User: The target is a ribonuclease P protein component from Chloroflexota: MKRAFRLRQATDFSRVRRNGKSFPHPLVVLVALPNAEGTLRIGVSAGKAVGTAVVRNRAKRQLRASIDQLLPSLASGWDLIFLARGPIRDADFDQISTGVRSVLQRAGLLQRESAELNDRARLLH

The starting binder is a nanobody: QVQLQESGGGSVQPGGSLTLSCAASGYDFNSARFGWFRQAPGKENEGVAAIWWVMGFTTYADSVKGRFTISRDNAKDTVYLRMNSLKPEDTAIYYCASGRGGGGLSGPYKYWGQGTQVTVSS

Structure prediction before any mutation:
Amino acid sequence: MKRAFRLRQATDFSRVRRNGKSFPHPLVVLVALPNAEGTLRIGVSAGKAVGTAVVRNRAKRQLRASIDQLLPSLASGWDLIFLARGPIRDADFDQISTGVRSVLQRAGLLQRESAELNDRARLLH
Amino acid sequence: QVQLQESGGGSVQPGGSLTLSCAASGYDFNSARFGWFRQAPGKENEGVAAIWWVMGFTTYADSVKGRFTISRDNAKDTVYLRMNSLKPEDTAIYYCASGRGGGGLSGPYKYWGQGTQVTVSS
């Protein structure tokens, strides 16, 4: 599942950042753009505001680990970029994971069979 | 229960206009992608236009680009297809459909309406 999910080219990052819709959170920004290929492609970025190269690489690994936990629930057909924000350097993994889930939920990108069943059960009450 | 109900079909002369409506209920709109599809007699089902409810992205088939406009009204839970400059080849049964994901017209559509007839003839 995690292979072939990566945005690989700088032009793809630029296209998504330019044309995508942003969903901010104090730790991370999600930028989402639908694609014609019908696949799921994900990029992760951490700028100098996050810190040194070591700090940036740690933030990227934590973001990727959080995203990997959610891959089975993600809708296909999207190009996604997760942009680390400065405060992420001081966040633990649970805080980062909560932030990643939050932006994905607000963007409507989580597919949850259990959530759909729960929504139908509520609608029947 | 998810329900999609089309309305606004009818007969018009070439060059005329129609607006189709699709009222949606029983659905979590936050992740919804809505599409319009059409099927002419003896032809395969063809994607016409799609819109992502929350994000507002739109996509169109080349055959209708510049003539048709898809839109939505959050207050009425309704998707529209405004069709201008209609041609005889636009004659078809038009279907509203809903799905999830980012595949546009090529993505999966789980829920379908019953269809509304559009006829363009002299």

Where do they meet?

Reply: The site spans target strand residues K21, F23, A32 to P34 and W78, the helix end at A107, and neighboring loops. The nanobody's CDR2 loop lies against the strands, with CDR1 and CDR3 alongside. Numbering is sequential along each chain, not an antibody scheme. Every structure and binding effect here is computed, not measured.

User: Binder G103, in CDR3, grazes target N35, S76 and G77. Does G to M at position 103 give better affinity?

Reply: Yes, predicted affinity is better, and this variant becomes the parent sequence. M103 rests against target G38, the pose shifts, and binder N30 meets target G108. The added side chain probably supplies packing that glycine cannot.

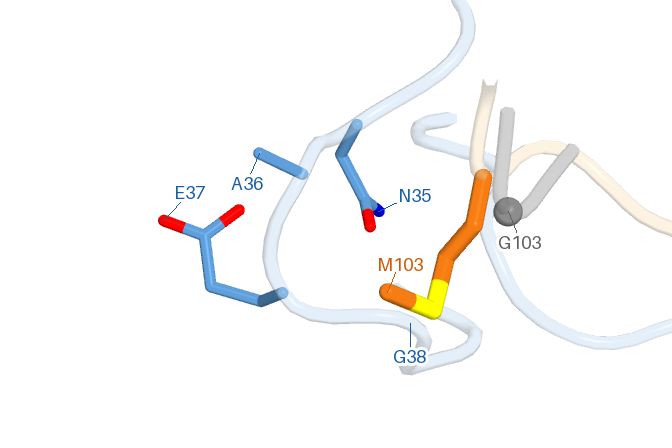
G to M at position 103, with the old residue gray, the new one orange, and target N35 to G38 blue. Dashes in these pictures mark polar contacts in a single prediction; the discussion ignores those that don't recur across predictions.

User: Binder G101 lightly brushes target A75, S76 and W78. Would G to S at position 101 make a stronger or weaker candidate?

Reply: Weaker, the prediction suggests. S101 only skims target S76 and W78, while the binder shifts and its N30 leaves target G108. Even a small side chain may disturb this part of CDR3.

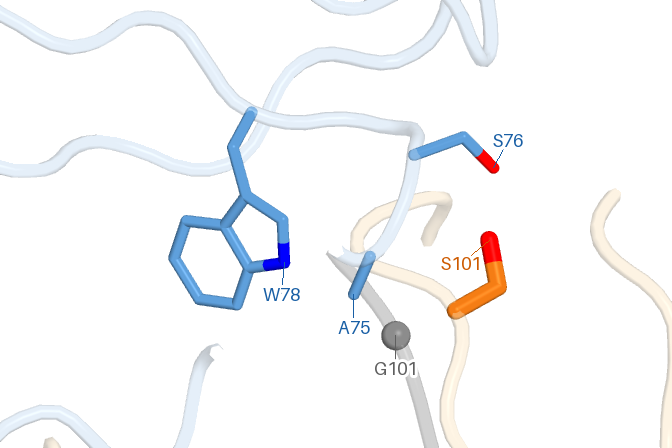
G to S at position 101, beside target A75, S76 and W78.

User: Binder R100 lies against target Q111. Does R to H at position 100 improve recognition?

Reply: No, modelled recognition is essentially unaffected, and R100 stays. Histidine scarcely reaches target Q111, which suggests that this contact contributes little.

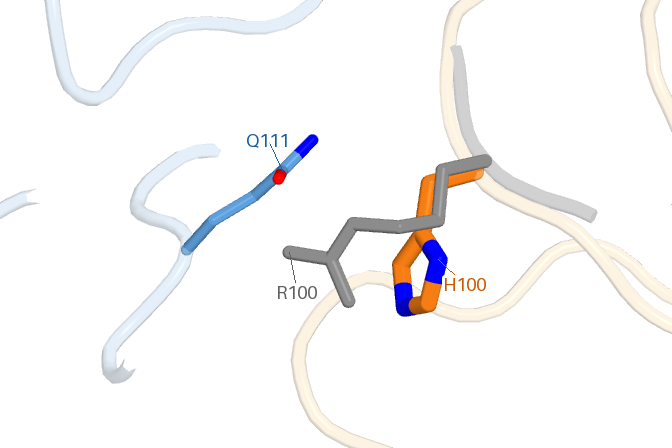
R to H at position 100, beside target Q111.

User: Binder V54, in CDR2, contacts target A107 and G108. What is the effect of V to I at position 54?

Reply: Neutral, as predicted, so V54 stays. In a shifted pose, I54 meets target F23 and A107, and binder N30 loses target G108. The larger side chain seems to trade one contact for another.

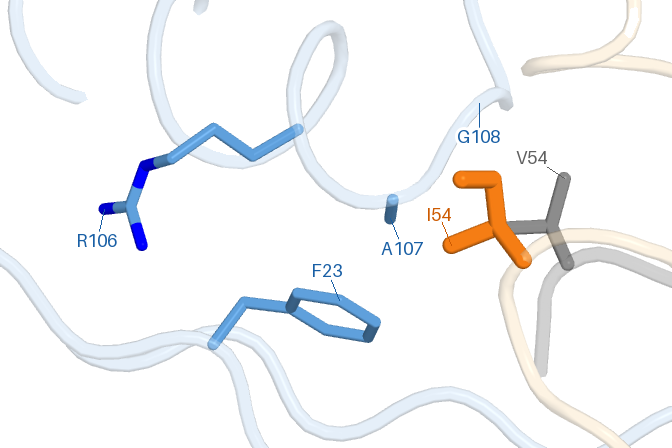
V to I at position 54, near target F23, R106, A107 and G108.

User: My colleague thinks W would bind more poorly than the glycine grazing target A75, S76 and W78. Is that true of G to W at position 101?

Reply: Yes, predicted binding is far poorer. No reliable pose emerges, so the new contacts are unknown. The loop may be unable to accommodate the bulky ring.

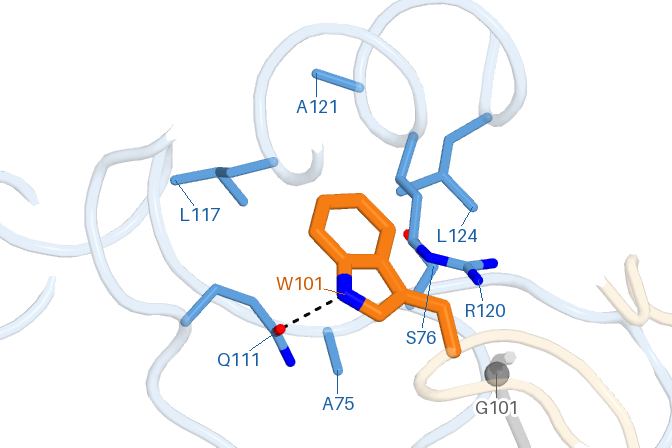
G to W at position 101, with target residues including A75, S76 and Q111.

User: At that same lightly touching glycine, is G to K at position 101 predicted to strengthen or weaken binding?

Reply: It is predicted to weaken it greatly, again without a trustworthy pose. Since serine, tryptophan and lysine all lose ground, the loop probably depends on glycine's small size or backbone freedom.

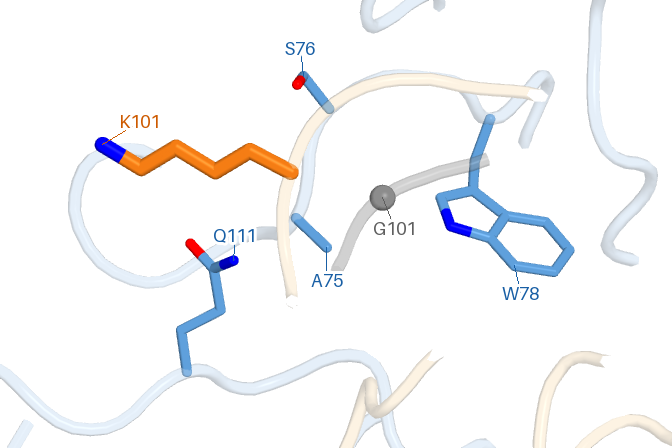
G to K at position 101, with target A75, S76, W78 and Q111.

User: Binder N30, in CDR1, touches target G108 and hydrogen-bonds to the backbone of target L110. Does N to L at position 30 give better affinity?

Reply: No, computed affinity is about equal, and N30 stays. Leucine cannot make that side-chain bond and only brushes target A107 and G108, so the bond appears dispensable.

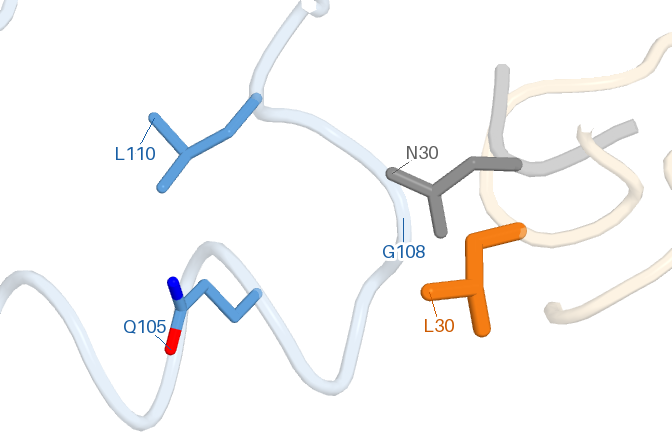
N to L at position 30, near target Q105, G108 and L110.

User: Binder F57, in CDR2, sits against target G20, L33, P34 and W78. Would F to L at position 57 make a stronger or weaker candidate?

Reply: Much weaker, by prediction, and the binder cannot be placed with confidence. Leucine is also hydrophobic, so the broad, flat ring is probably what suits this surface of proline and tryptophan.

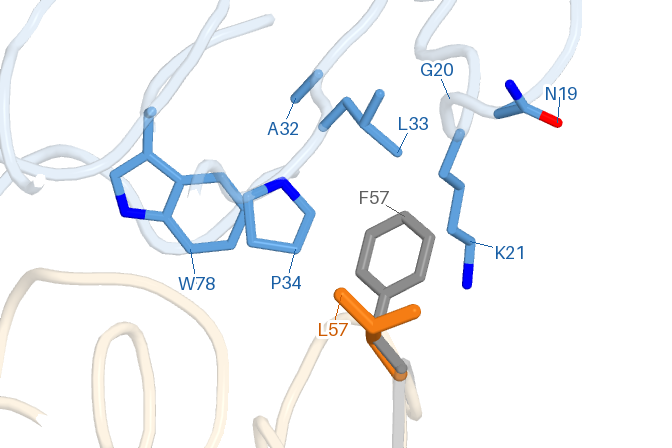
F to L at position 57, laid onto the parent's pose, with target residues including G20, L33, P34 and W78.

User: The backbone of binder G102 hydrogen-bonds to that of target S76. Does G to V at position 102 improve recognition?

Reply: No, predicted recognition worsens sharply, with no dependable pose. Valine may restrict the backbone shape needed for that bond.

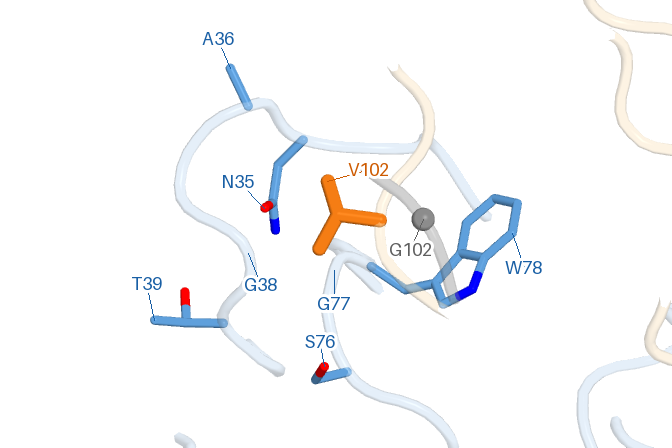
G to V at position 102, laid onto the parent's pose, near target S76, G77 and W78.

User: Binder D28, in CDR1, forms a salt bridge with target R112. How does D to Y at position 28 affect binding?

Reply: Neutral is the prediction, so D28 stays. Y28 finds no lasting contact, and binder R100 loses target Q111. The charge pair apparently adds little, perhaps because water competes for it.

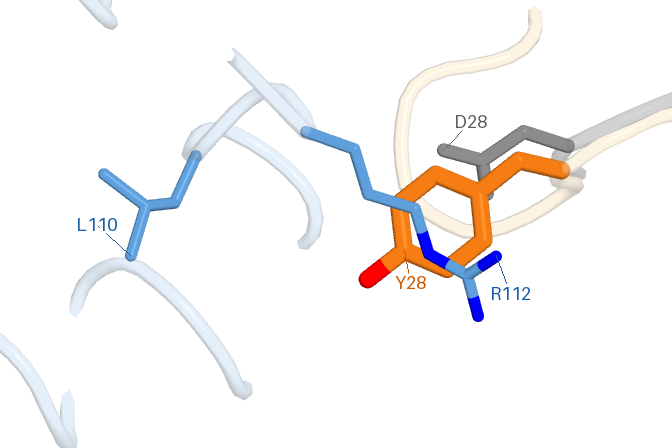
D to Y at position 28, near target L110 and R112.

User: G to E at position 102 replaces the glycine bonded to target S76. Does it bind more poorly than the parent sequence, as my colleague expects?

Reply: Yes, far more poorly in the prediction. E102 touches target A75 and hydrogen-bonds to the backbone of target S76, but the backbone-to-backbone pairing is gone and the pose shifts. Binder A32, V54 and G101 gain contacts with target G108, F23 and W78, respectively, while binder N30, W52 and F57 lose target G108, P34 and G20. The gains seem not to repay the disruption.

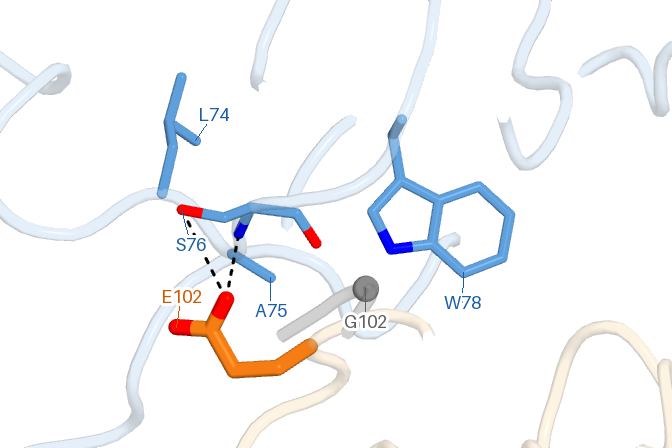
G to E at position 102, with the old binder laid onto the new pose, near target L74, A75, S76 and W78.

User: Binder M55, in CDR2, nestles among target F23, A32, W78, A107 and L109. Is M to I at position 55 predicted to strengthen or weaken binding?

Reply: It is predicted to strengthen it greatly, and I55 joins M103 in the parent sequence. I55 keeps target F23, W78 and A107 and adds a backbone hydrogen bond to target K21. Binder F57 gains target A32, though binder N30 loses target G108. The shorter, stiffer side chain may seat CDR2 more snugly on this hydrophobic patch.

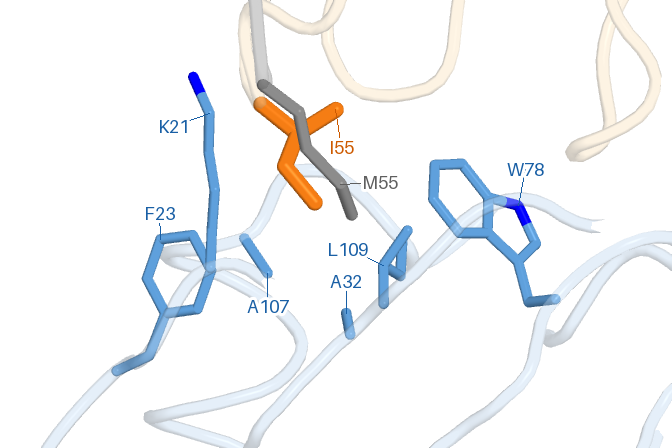
M to I at position 55, among target K21, F23, A32, W78, A107 and L109.

User: Binder D28 now both leans on target R112 and forms a salt bridge with it. Does D to E at position 28 give better affinity?

Reply: No, expected affinity is about equal, and D28 stays. E28 keeps the charge but hardly touches target R112, again suggesting that the bridge is optional.

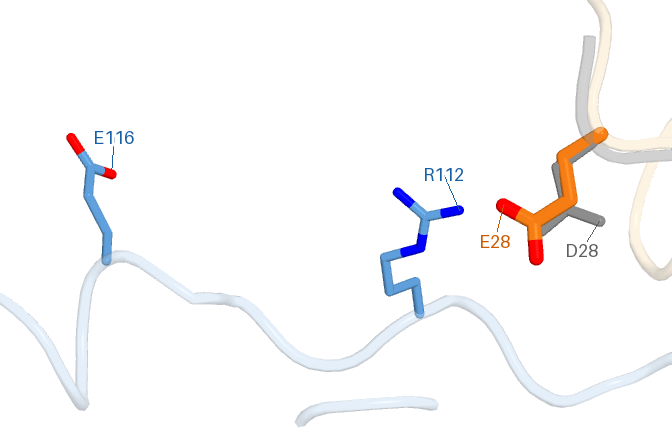
D to E at position 28, near target R112 and E116.

User: Binder G102 still pairs with the backbone of target S76. Would G to T at position 102 make a stronger or weaker candidate?

Reply: Far weaker, it seems from the prediction, which yields no convincing pose. Threonine is shaped like valine but polar, so adding a hydroxyl apparently does not relieve the problem.

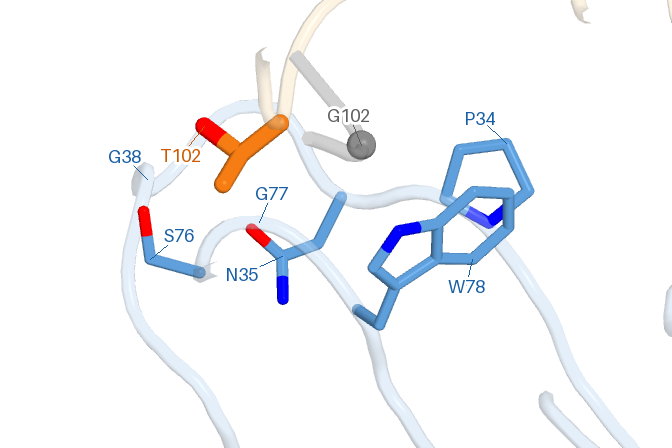
G to T at position 102, laid onto the parent's pose, near target S76, G77 and W78.

User: Does G to H at position 102, at that same link to target S76, improve recognition?

Reply: No, modelled recognition is much worse, and the placement is uncertain. Such different side chains all faring badly points to a need for glycine's flexibility or compactness.

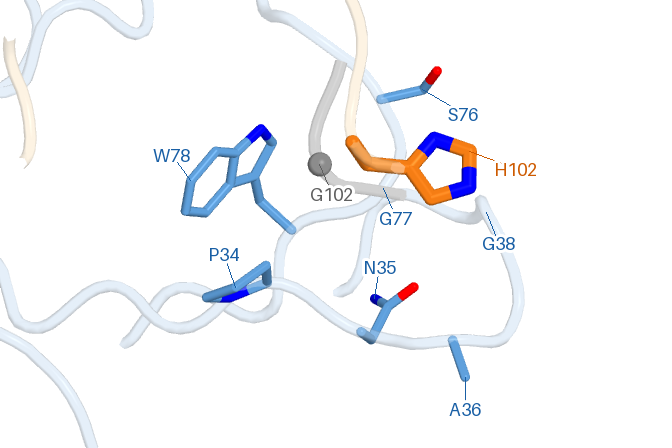
G to H at position 102, with target residues including P34, N35, S76 and W78.

User: Binder G101 still just brushes target A75, S76 and W78. What is the effect of G to A at position 101?

Reply: Negative, and strongly so in the prediction. The pose shifts and A101 makes a backbone hydrogen bond to target W78, so the contacts do not explain the loss. As with the other mutations here, altered loop shape is a plausible cause.

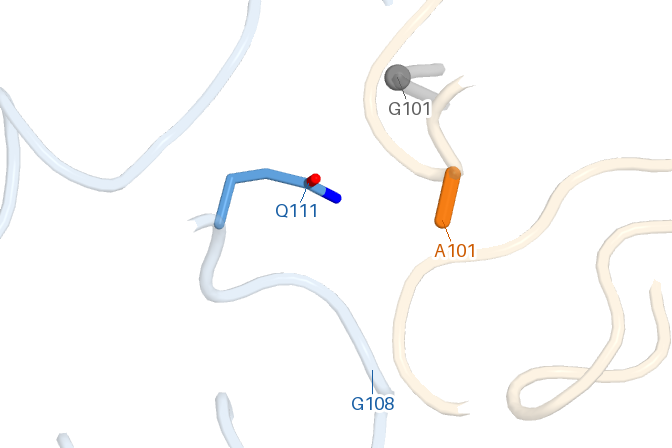
G to A at position 101, with the old binder laid onto the new pose and target G108 and Q111 shown.

User: Binder M103 rests on target G38. My colleague thinks M to G at position 103, restoring the original residue, binds more poorly. Is that so?

Reply: Yes, predicted binding is poorer, so M103 stays. Glycine only skims target N35 and G77, suggesting that methionine's packing still helps alongside I55.

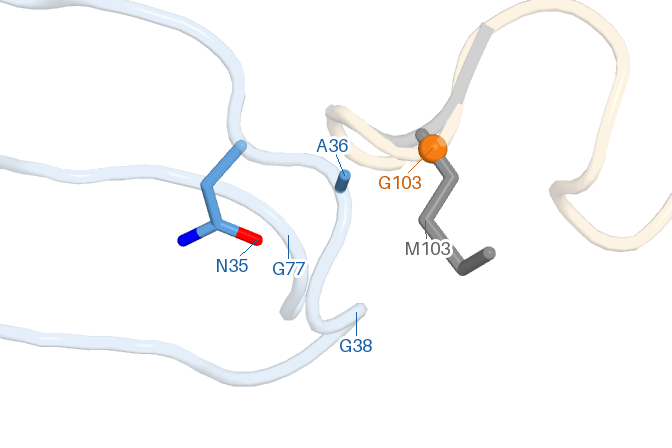
M to G at position 103, near target N35, A36, G38 and G77.

User: Which design is best overall?

Reply: The one combining G to M at position 103 with M to I at position 55. It has a confidently modelled interface and is predicted to bind far better than the start.

Its sequence is: QVQLQESGGGSVQPGGSLTLSCAASGYDFNSARFGWFRQAPGKENEGVAAIWWVIGFTTYADSVKGRFTISRDNAKDTVYLRMNSLKPEDTAIYYCASGRGGMGLSGPYKYWGQGTQVTVSS

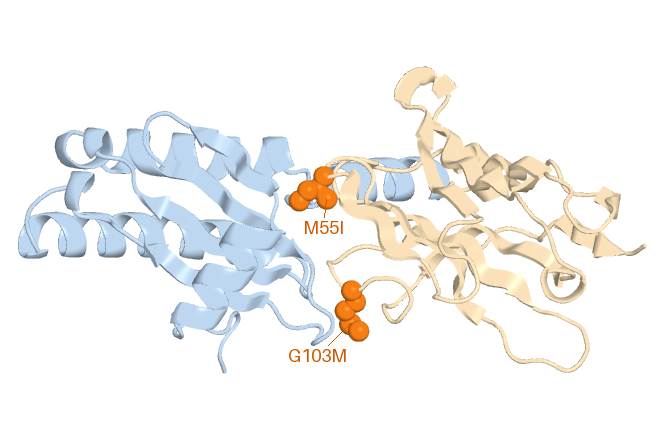
The whole final complex, with the target pale blue, the binder pale orange, and side chains that differ from the start as orange spheres.

User: What does this target want from a binder?

Reply: The predictions favor a hydrophobic CDR2 over target F23, P34, W78 and A107, with branched isoleucine at binder position 55 and aromatic phenylalanine at 57. Binder W52 also lies on target P34 and W78, though no variant tests it, and position 54 accepts valine or isoleucine.

In CDR3, they favor glycine at 101 and 102, the backbone bond from G102 to target S76, and methionine at 103 reaching target G38. Binder positions 28, 30 and 100 tolerate the mutations tried without benefiting. The changes to avoid are trading the ring at 57 for leucine and adding side chains at 101 or 102, even when these bring new contacts.